Researcher: The target is a DUF2200 domain-containing protein from Agarivorans: MKSTQEQDDQIANMVFSKIYPLYLTKVEKKARTSNELNQVISWLTGYSEAVLQKHINGSATFEAFFADATINPNAKLITGKICGYKVEEIDNPITQQVRYLDKLVDELAKGHELKKILRSA

The starting design is an 86-residue minibinder: KKKKKKKELIIILIILLIIFLILLKKAKNEKELDKIQDIAFFITRYLYIMYGDDDDESELIRQFYDILFFIAKIEKKKVKKKKKKQ

Where do they meet?

Modeller: All structures and binding outcomes here are computed, not measured. The binder's second helix lays F41, F42, R45, Y46, I49 and M50 across a largely hydrophobic target patch that includes M14, I19, L22 and Y23, with charged K26, R99 and D102 alongside. The following loop approaches target D106 and K110. The third helix runs past the target's K81 to Y85 loop and on to its E6, Q7 and Q10.

Researcher: Take that design as the reference, the best so far, on which each candidate is built and judged. Is D38N in the binder a help, a hindrance or neither?

Modeller: Neither, by prediction. D38, on the second helix, only grazes target Q10, and asparagine makes no lasting contact, so the charge seems dispensable.

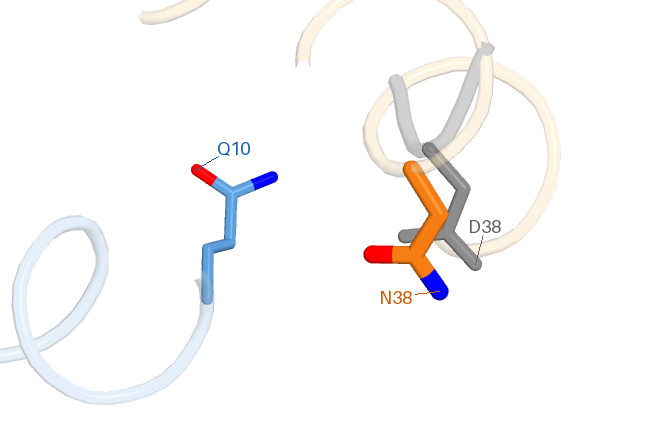
D38N near target Q10, with the old side chain gray, the new one orange and target residues blue. These views use one predicted model apiece and draw its polar contacts as dashes; only those that persist from model to model count as bonds in the text.

Researcher: Does R62M make the binder stick better?

Modeller: No, predicted binding stays roughly where it was. On the third helix, R62 rests against target M1 and Y85. Methionine keeps Y85 and exchanges M1 for C83, apparently an even trade.

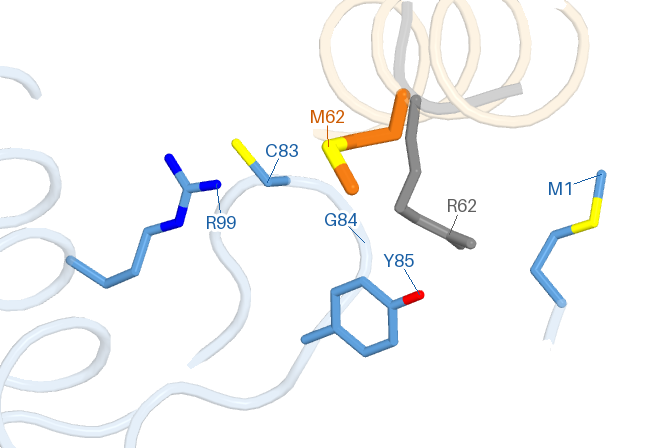
R62M with target M1, C83, G84, Y85 and R99.

Researcher: Does D38N+Y48Q+E57L help or hurt?

Modeller: It helps predicted binding greatly and becomes the reference. Y48, on the second helix, lies against target C83. Glutamine preserves that contact and adds a hydrogen bond to target R99, a natural partner for its amide oxygen. N38 only brushes target Q10, and position 57, on the third helix, has no stable contact before or after. Elsewhere, binder D53 gains a salt bridge to target K110 and Y65 settles against target Q10, while R62 leaves target Y85. Y48Q is a plausible contributor, since D38N alone changes little, but its share cannot be separated from that of E57L.

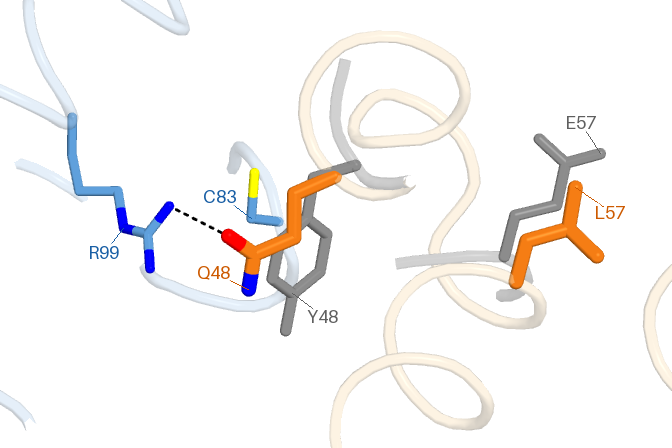
Y48Q and E57L with target C83 and R99.

Researcher: Is L23K+R45F+M50E likely to hurt the interaction?

Modeller: Yes, it is expected to hurt badly. Binder R45 lays its stem along target M14 and I19, while its tip hydrogen-bonds to Y23 and forms a salt bridge with D102, despite the target's positive R99 nearby. Phenylalanine touches target M14, I19 and V98 but makes neither polar link. M50E replaces packing against target T25 and K26 with glancing contacts to K26 and K29. Binder position 23, on the first helix, stays out of the interface. Either R45F or M50E could account for the damage.

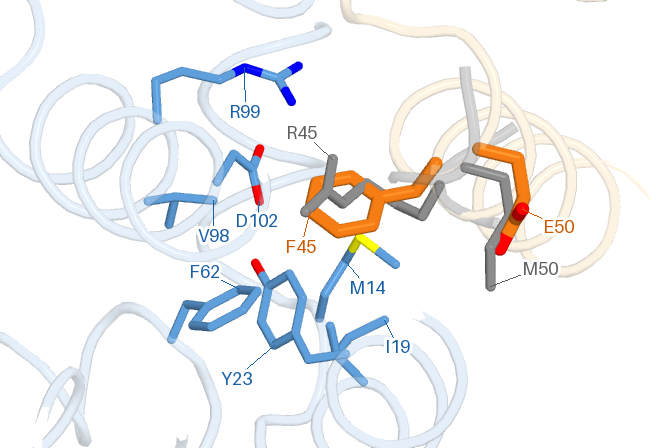
R45F and M50E with target residues including M14, I19, Y23, V98 and D102.

Researcher: True or false: compared with the reference, I39E changes binding very little.

Modeller: True, as modelled. Although position 39 is on the second helix, neither side chain steadily touches the target, which probably explains why a new charge is tolerated.

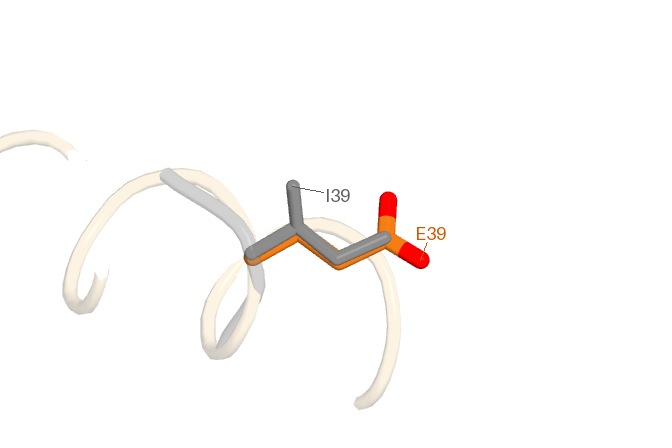
I39E, with no target residue close enough to draw.

Researcher: What is your verdict on F41N: help, hindrance or neither?

Modeller: Neither, really, in the prediction. F41 covers target Q10, I11 and M14, whereas asparagine reaches only Q10. Binder F69 also picks up contact with target Q10. Despite its place in the interface, the ring at 41 appears unnecessary.

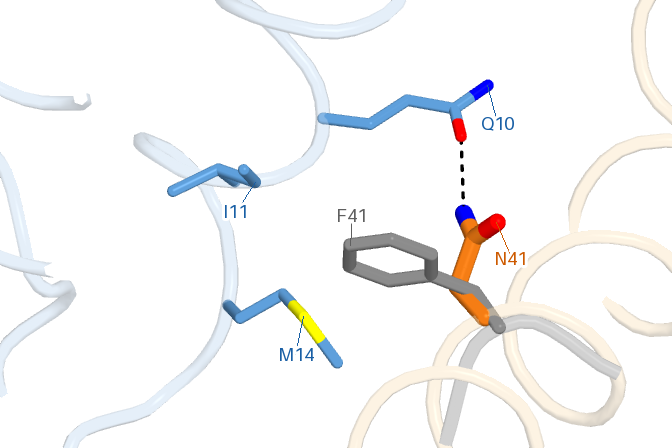
F41N with target Q10, I11 and M14.

Researcher: Does F41A+F42I+I49K improve the binder's hold?

Modeller: No, it makes predicted binding worse, and the binder sits differently. A41 loses target Q10, I11 and M14, and I42 loses the phenylalanine's contacts with target K18, I19 and L22. I49 nestles against target L22, Y23 and K26, with a backbone hydrogen bond to K26. Lysine instead touches target T25 and makes a backbone bond to K29. Stripping so much hydrophobic surface from one helix may unseat it, though no single substitution can be blamed.

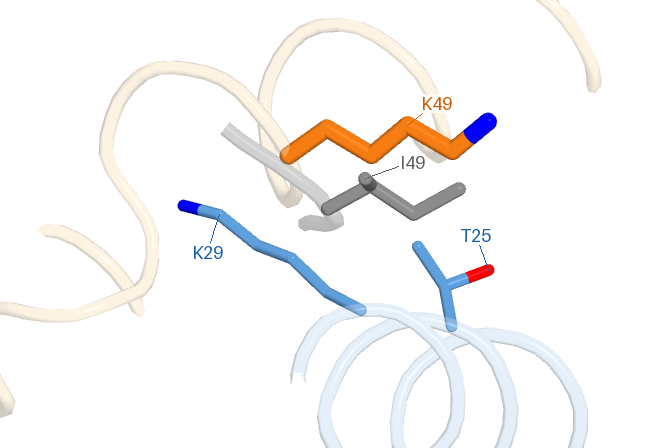
I49K with target T25 and K29, the old binder laid onto the new pose.

Researcher: Does R45S help or hurt?

Modeller: It hurts predicted binding severely. Serine just grazes target M14 and gives up I19, the hydrogen bond to Y23 and the salt bridge with D102. Other links go too: binder Q48 to target R99, D53 to target K110, and a backbone-to-backbone hydrogen bond from G52 to target C83. This substitution stands alone, so it shows that R45 matters, perhaps also by steadying its neighbours.

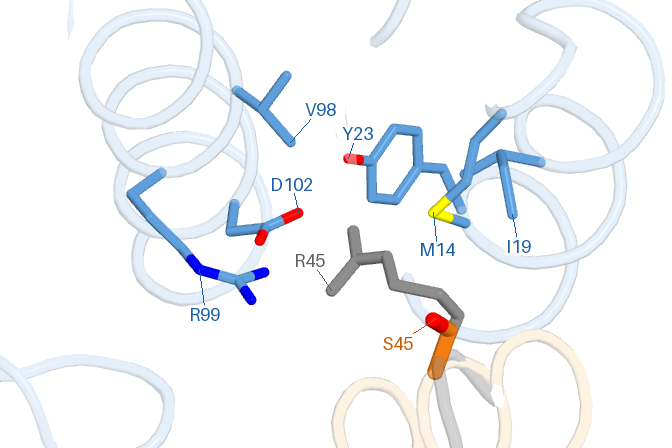
R45S with target M14, I19, Y23, V98, R99 and D102.

Researcher: Is F41S+R45F+I49V likely to harm binding?

Modeller: Yes, the computed loss is large. S41 hydrogen-bonds to target Q10 but leaves I11 and M14, and V49 retains the isoleucine's contacts. F45 fits against target M14, I19, Y23, F62 and V98, yet lacks arginine's polar bonds. Binder M50 also loses target T25 and K26, and Y65 its packing against Q10. The likeliest reading is that hydrophobic contact at 45 cannot replace the charged tip.

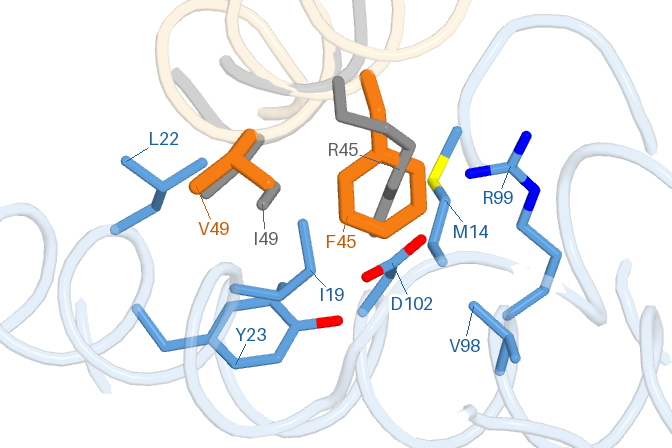
R45F and I49V with target residues including M14, I19, L22, Y23 and D102.

Researcher: True or false: R45Y+D53S+D55Q makes little difference to binding.

Modeller: False; predicted binding deteriorates sharply. Tyrosine meets target M14, I19 and V98 and even hydrogen-bonds to Y23 and D102, but being neutral it forms no salt bridge. In the binder's loop, S53 gives up the bridge to target K110, while Q55 leans more closely on target K81. Binder M50 and Y65 lose packing against target T25 and Q7, respectively. The missing charge pairs are a reasonable explanation, though their effects are entangled.

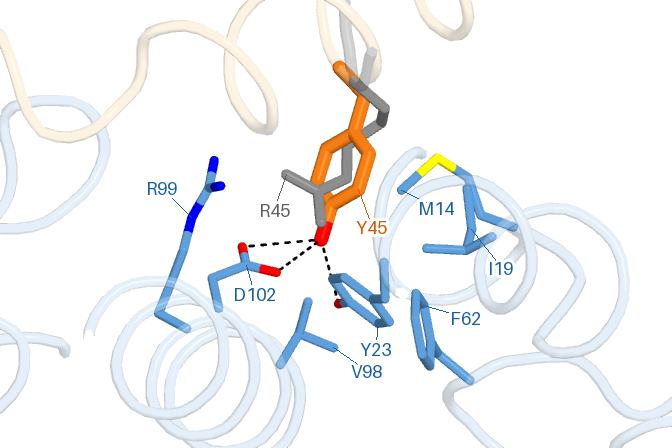
R45Y with target residues including M14, I19, Y23, V98 and D102.

Researcher: Is I49A a help, a hindrance or neither?

Modeller: A major hindrance, by prediction. Alanine scarcely reaches target L22 and K26, and loses both Y23 and the backbone bond to K26. The bonds from binder Q48 to target R99 and G52 to target C83 disappear as well. New contacts, including a salt bridge from D53 to target K30, do not compensate. A methyl group seems too small to fill this hydrophobic spot and keep the helix seated.

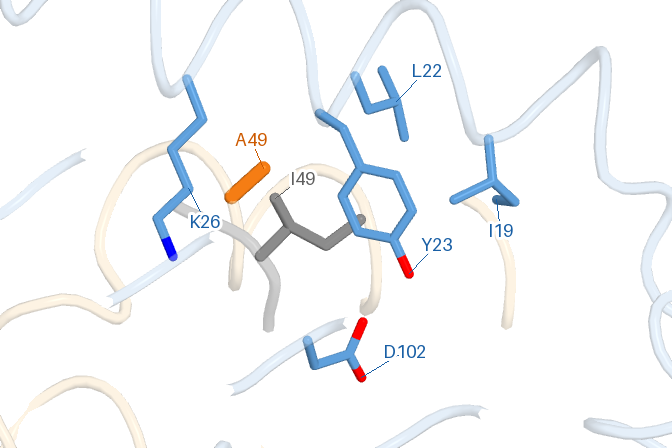
I49A with target I19, L22, Y23, K26 and D102.

Researcher: Does F41N+G52H+S58H make the binder stick better?

Modeller: No, modelled binding is far worse. Histidine at loop position 52 touches target I82 and D106 but loses glycine's backbone bond to C83. H58 contacts target C83 as serine does, and N41 keeps only Q10. Since F41N alone is tolerated, suspicion falls on the histidines. Glycine may permit a close backbone approach that a side chain obstructs, although bulk at 58 could also contribute.

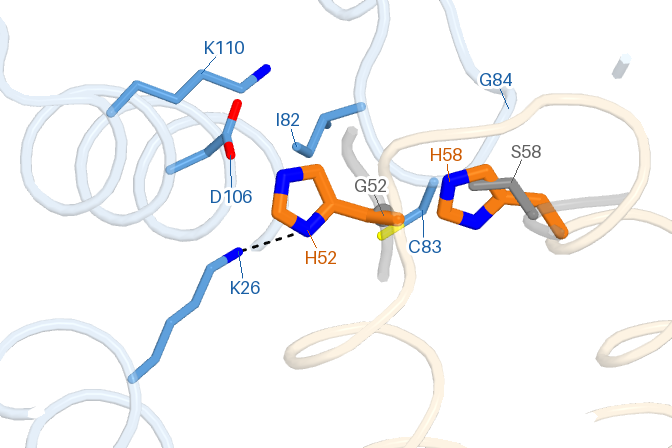
G52H and S58H with target K26, I82, C83, G84, D106 and K110.

Researcher: Does R45Q+D55G+D66P help or hurt?

Modeller: It hurts, with a large predicted drop. Q45 touches target M14 and hydrogen-bonds to R99, but abandons I19, Y23 and D102. G55 loses a faint contact with target K81, and P66 loses the hydrogen bond to target Q7. Binder Q48 and G52 again lose their hydrogen bonds. Removing arginine could be enough, but glycine and proline may also destabilize the third helix.

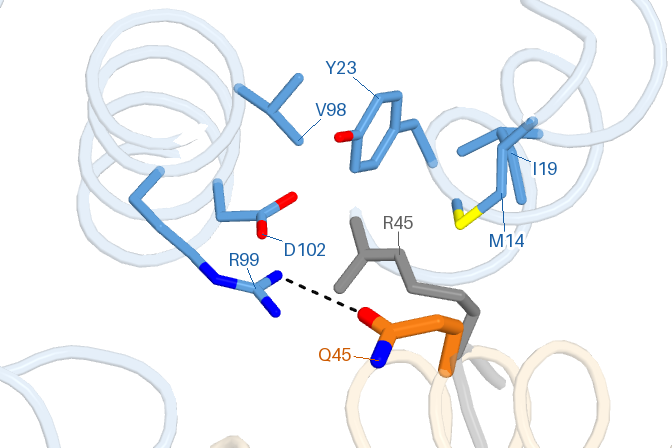
R45Q with target M14, I19, Y23, V98, R99 and D102.

Researcher: Would Q48L+G52T+D53W be likely to hurt the interaction?

Modeller: Yes, it is predicted to weaken it greatly. Leucine keeps target C83 but cannot hydrogen-bond to R99. Threonine bonds to target K26 and D106 and touches I82, while losing the backbone link to C83. Tryptophan merely skims target D106 and K110, without aspartate's salt bridge. The new contacts seem a poor exchange for the original polar links, though which loss matters most is unresolved.

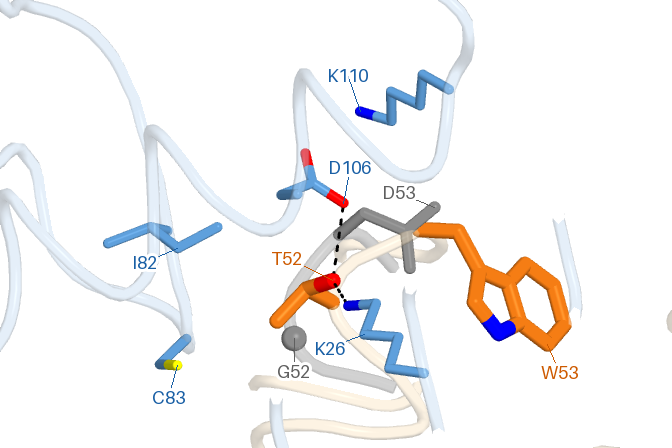
G52T and D53W with target K26, I82, C83, D106 and K110.

Researcher: True or false: D55Q alone changes binding very little.

Modeller: True, according to the prediction. Both side chains, early in the third helix, only brush target K81. That suggests the loss with R45Y+D53S+D55Q comes from position 45, position 53 or both.

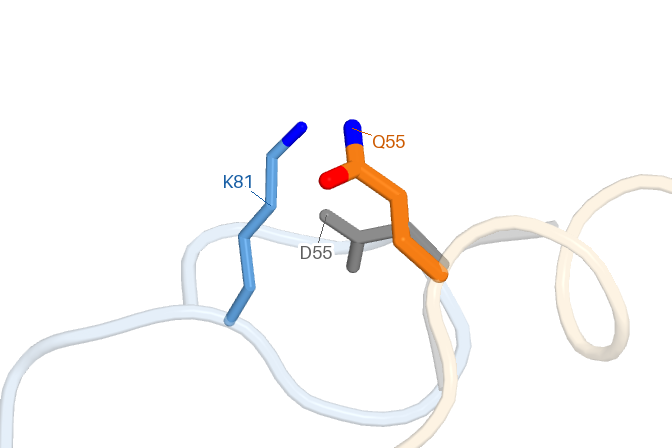
D55Q with target K81.

Researcher: Your verdict on Q37L: help, hindrance or neither?

Modeller: A help to predicted binding, and this candidate becomes the reference. Q37, on the second helix, hardly touches target Q10, and leucine has no steady contact. Binder Y65 gains a hydrogen bond to the backbone of target Q7 and F69 closes against target Q10, while F41 leaves target I11 and M14. Leucine's own contacts don't explain the gain. It favors helices, so it might stabilize the binder or adjust how its helices sit together.

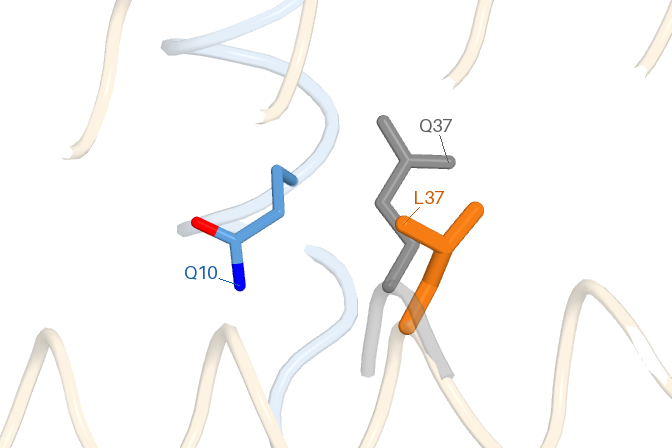
Q37L with target Q10.

Researcher: Does D66N make the binder hold more tightly?

Modeller: No, computed binding stays about level. Asparagine preserves aspartate's hydrogen bond to target Q7, so this third-helix contact appears not to need a negative charge.

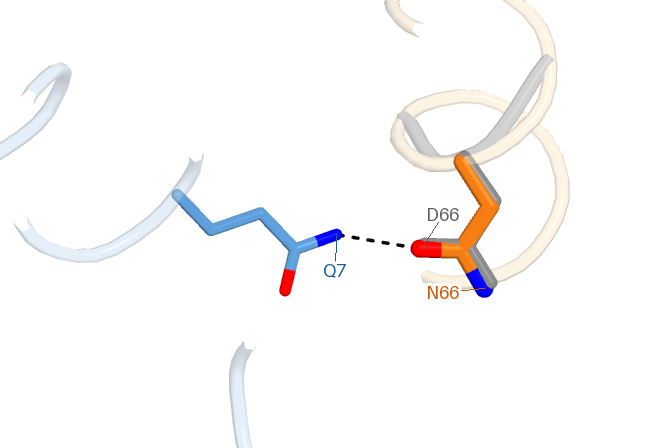
D66N with target Q7.

Researcher: Does K4M+I49V+K76R help or hurt?

Modeller: Neither, as modelled, so the reference stands. Binder positions 4 and 76, on the first and third helices, make no lasting target contact before or after. Valine keeps target L22, Y23 and K26, including the backbone bond, and binder M50 gains contact with target L22. A branched hydrophobic side chain at 49 apparently suffices where alanine does not.

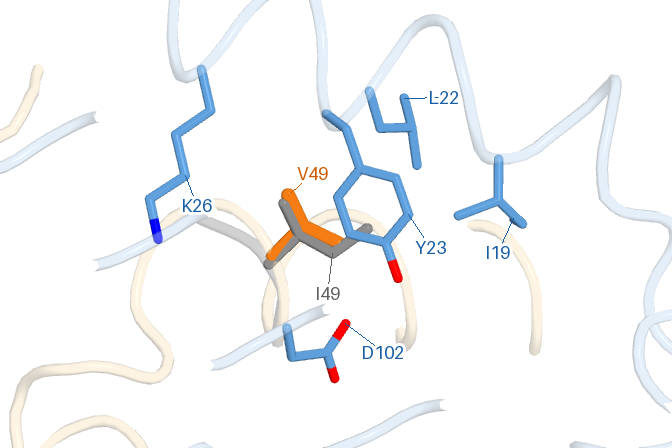
I49V with target I19, L22, Y23, K26 and D102.

Researcher: Which design comes out best overall?

Modeller: The one carrying Q37L+D38N+Y48Q+E57L. It is predicted to bind far better than the start, with a confidently modelled interface: KKKKKKKELIIILIILLIIFLILLKKAKNEKELDKILNIAFFITRYLQIMYGDDDDLSELIRQFYDILFFIAKIEKKKVKKKKKKQ

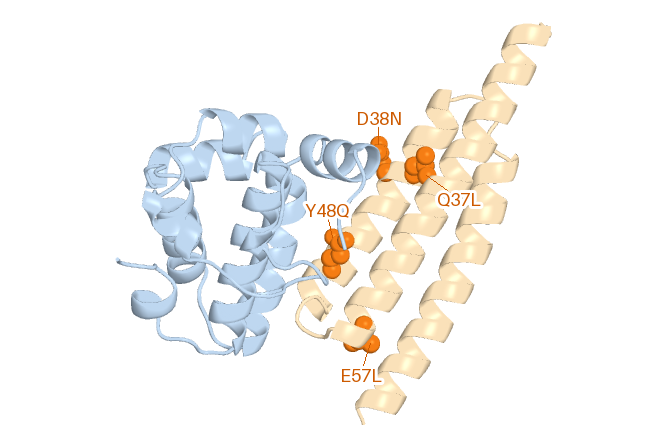
The final complex, target pale blue and binder pale orange, with the Q37L+D38N+Y48Q+E57L side chains as orange spheres.

Researcher: What does this target want from a binder?

Modeller: The predictions favor a helix anchored at binder positions 45 and 49. Arginine at 45 combines packing against target M14 and I19 with polar bonds to Y23 and D102, and every candidate replacing it fares far worse. Position 49 suits isoleucine or valine against target L22, Y23 and K26.

With less certainty, because the evidence comes from combined substitutions, they favor hydrophobic F42 and M50 flanking those anchors, glutamine at 48 for target R99, glycine at 52 for the backbone of target C83, and aspartate at 53 for target K110. Leucine at 37 helps, seemingly indirectly, while binder Y65, D66 and F69 engage the target around Q7 and Q10.

Binder positions 38, 39, 41, 55, 62 and 66 each tolerate the single substitution tried. The predictions argue against removing arginine at 45, shrinking 49 to alanine, or crowding the loop at 52 and 53, even when the replacement makes new contacts.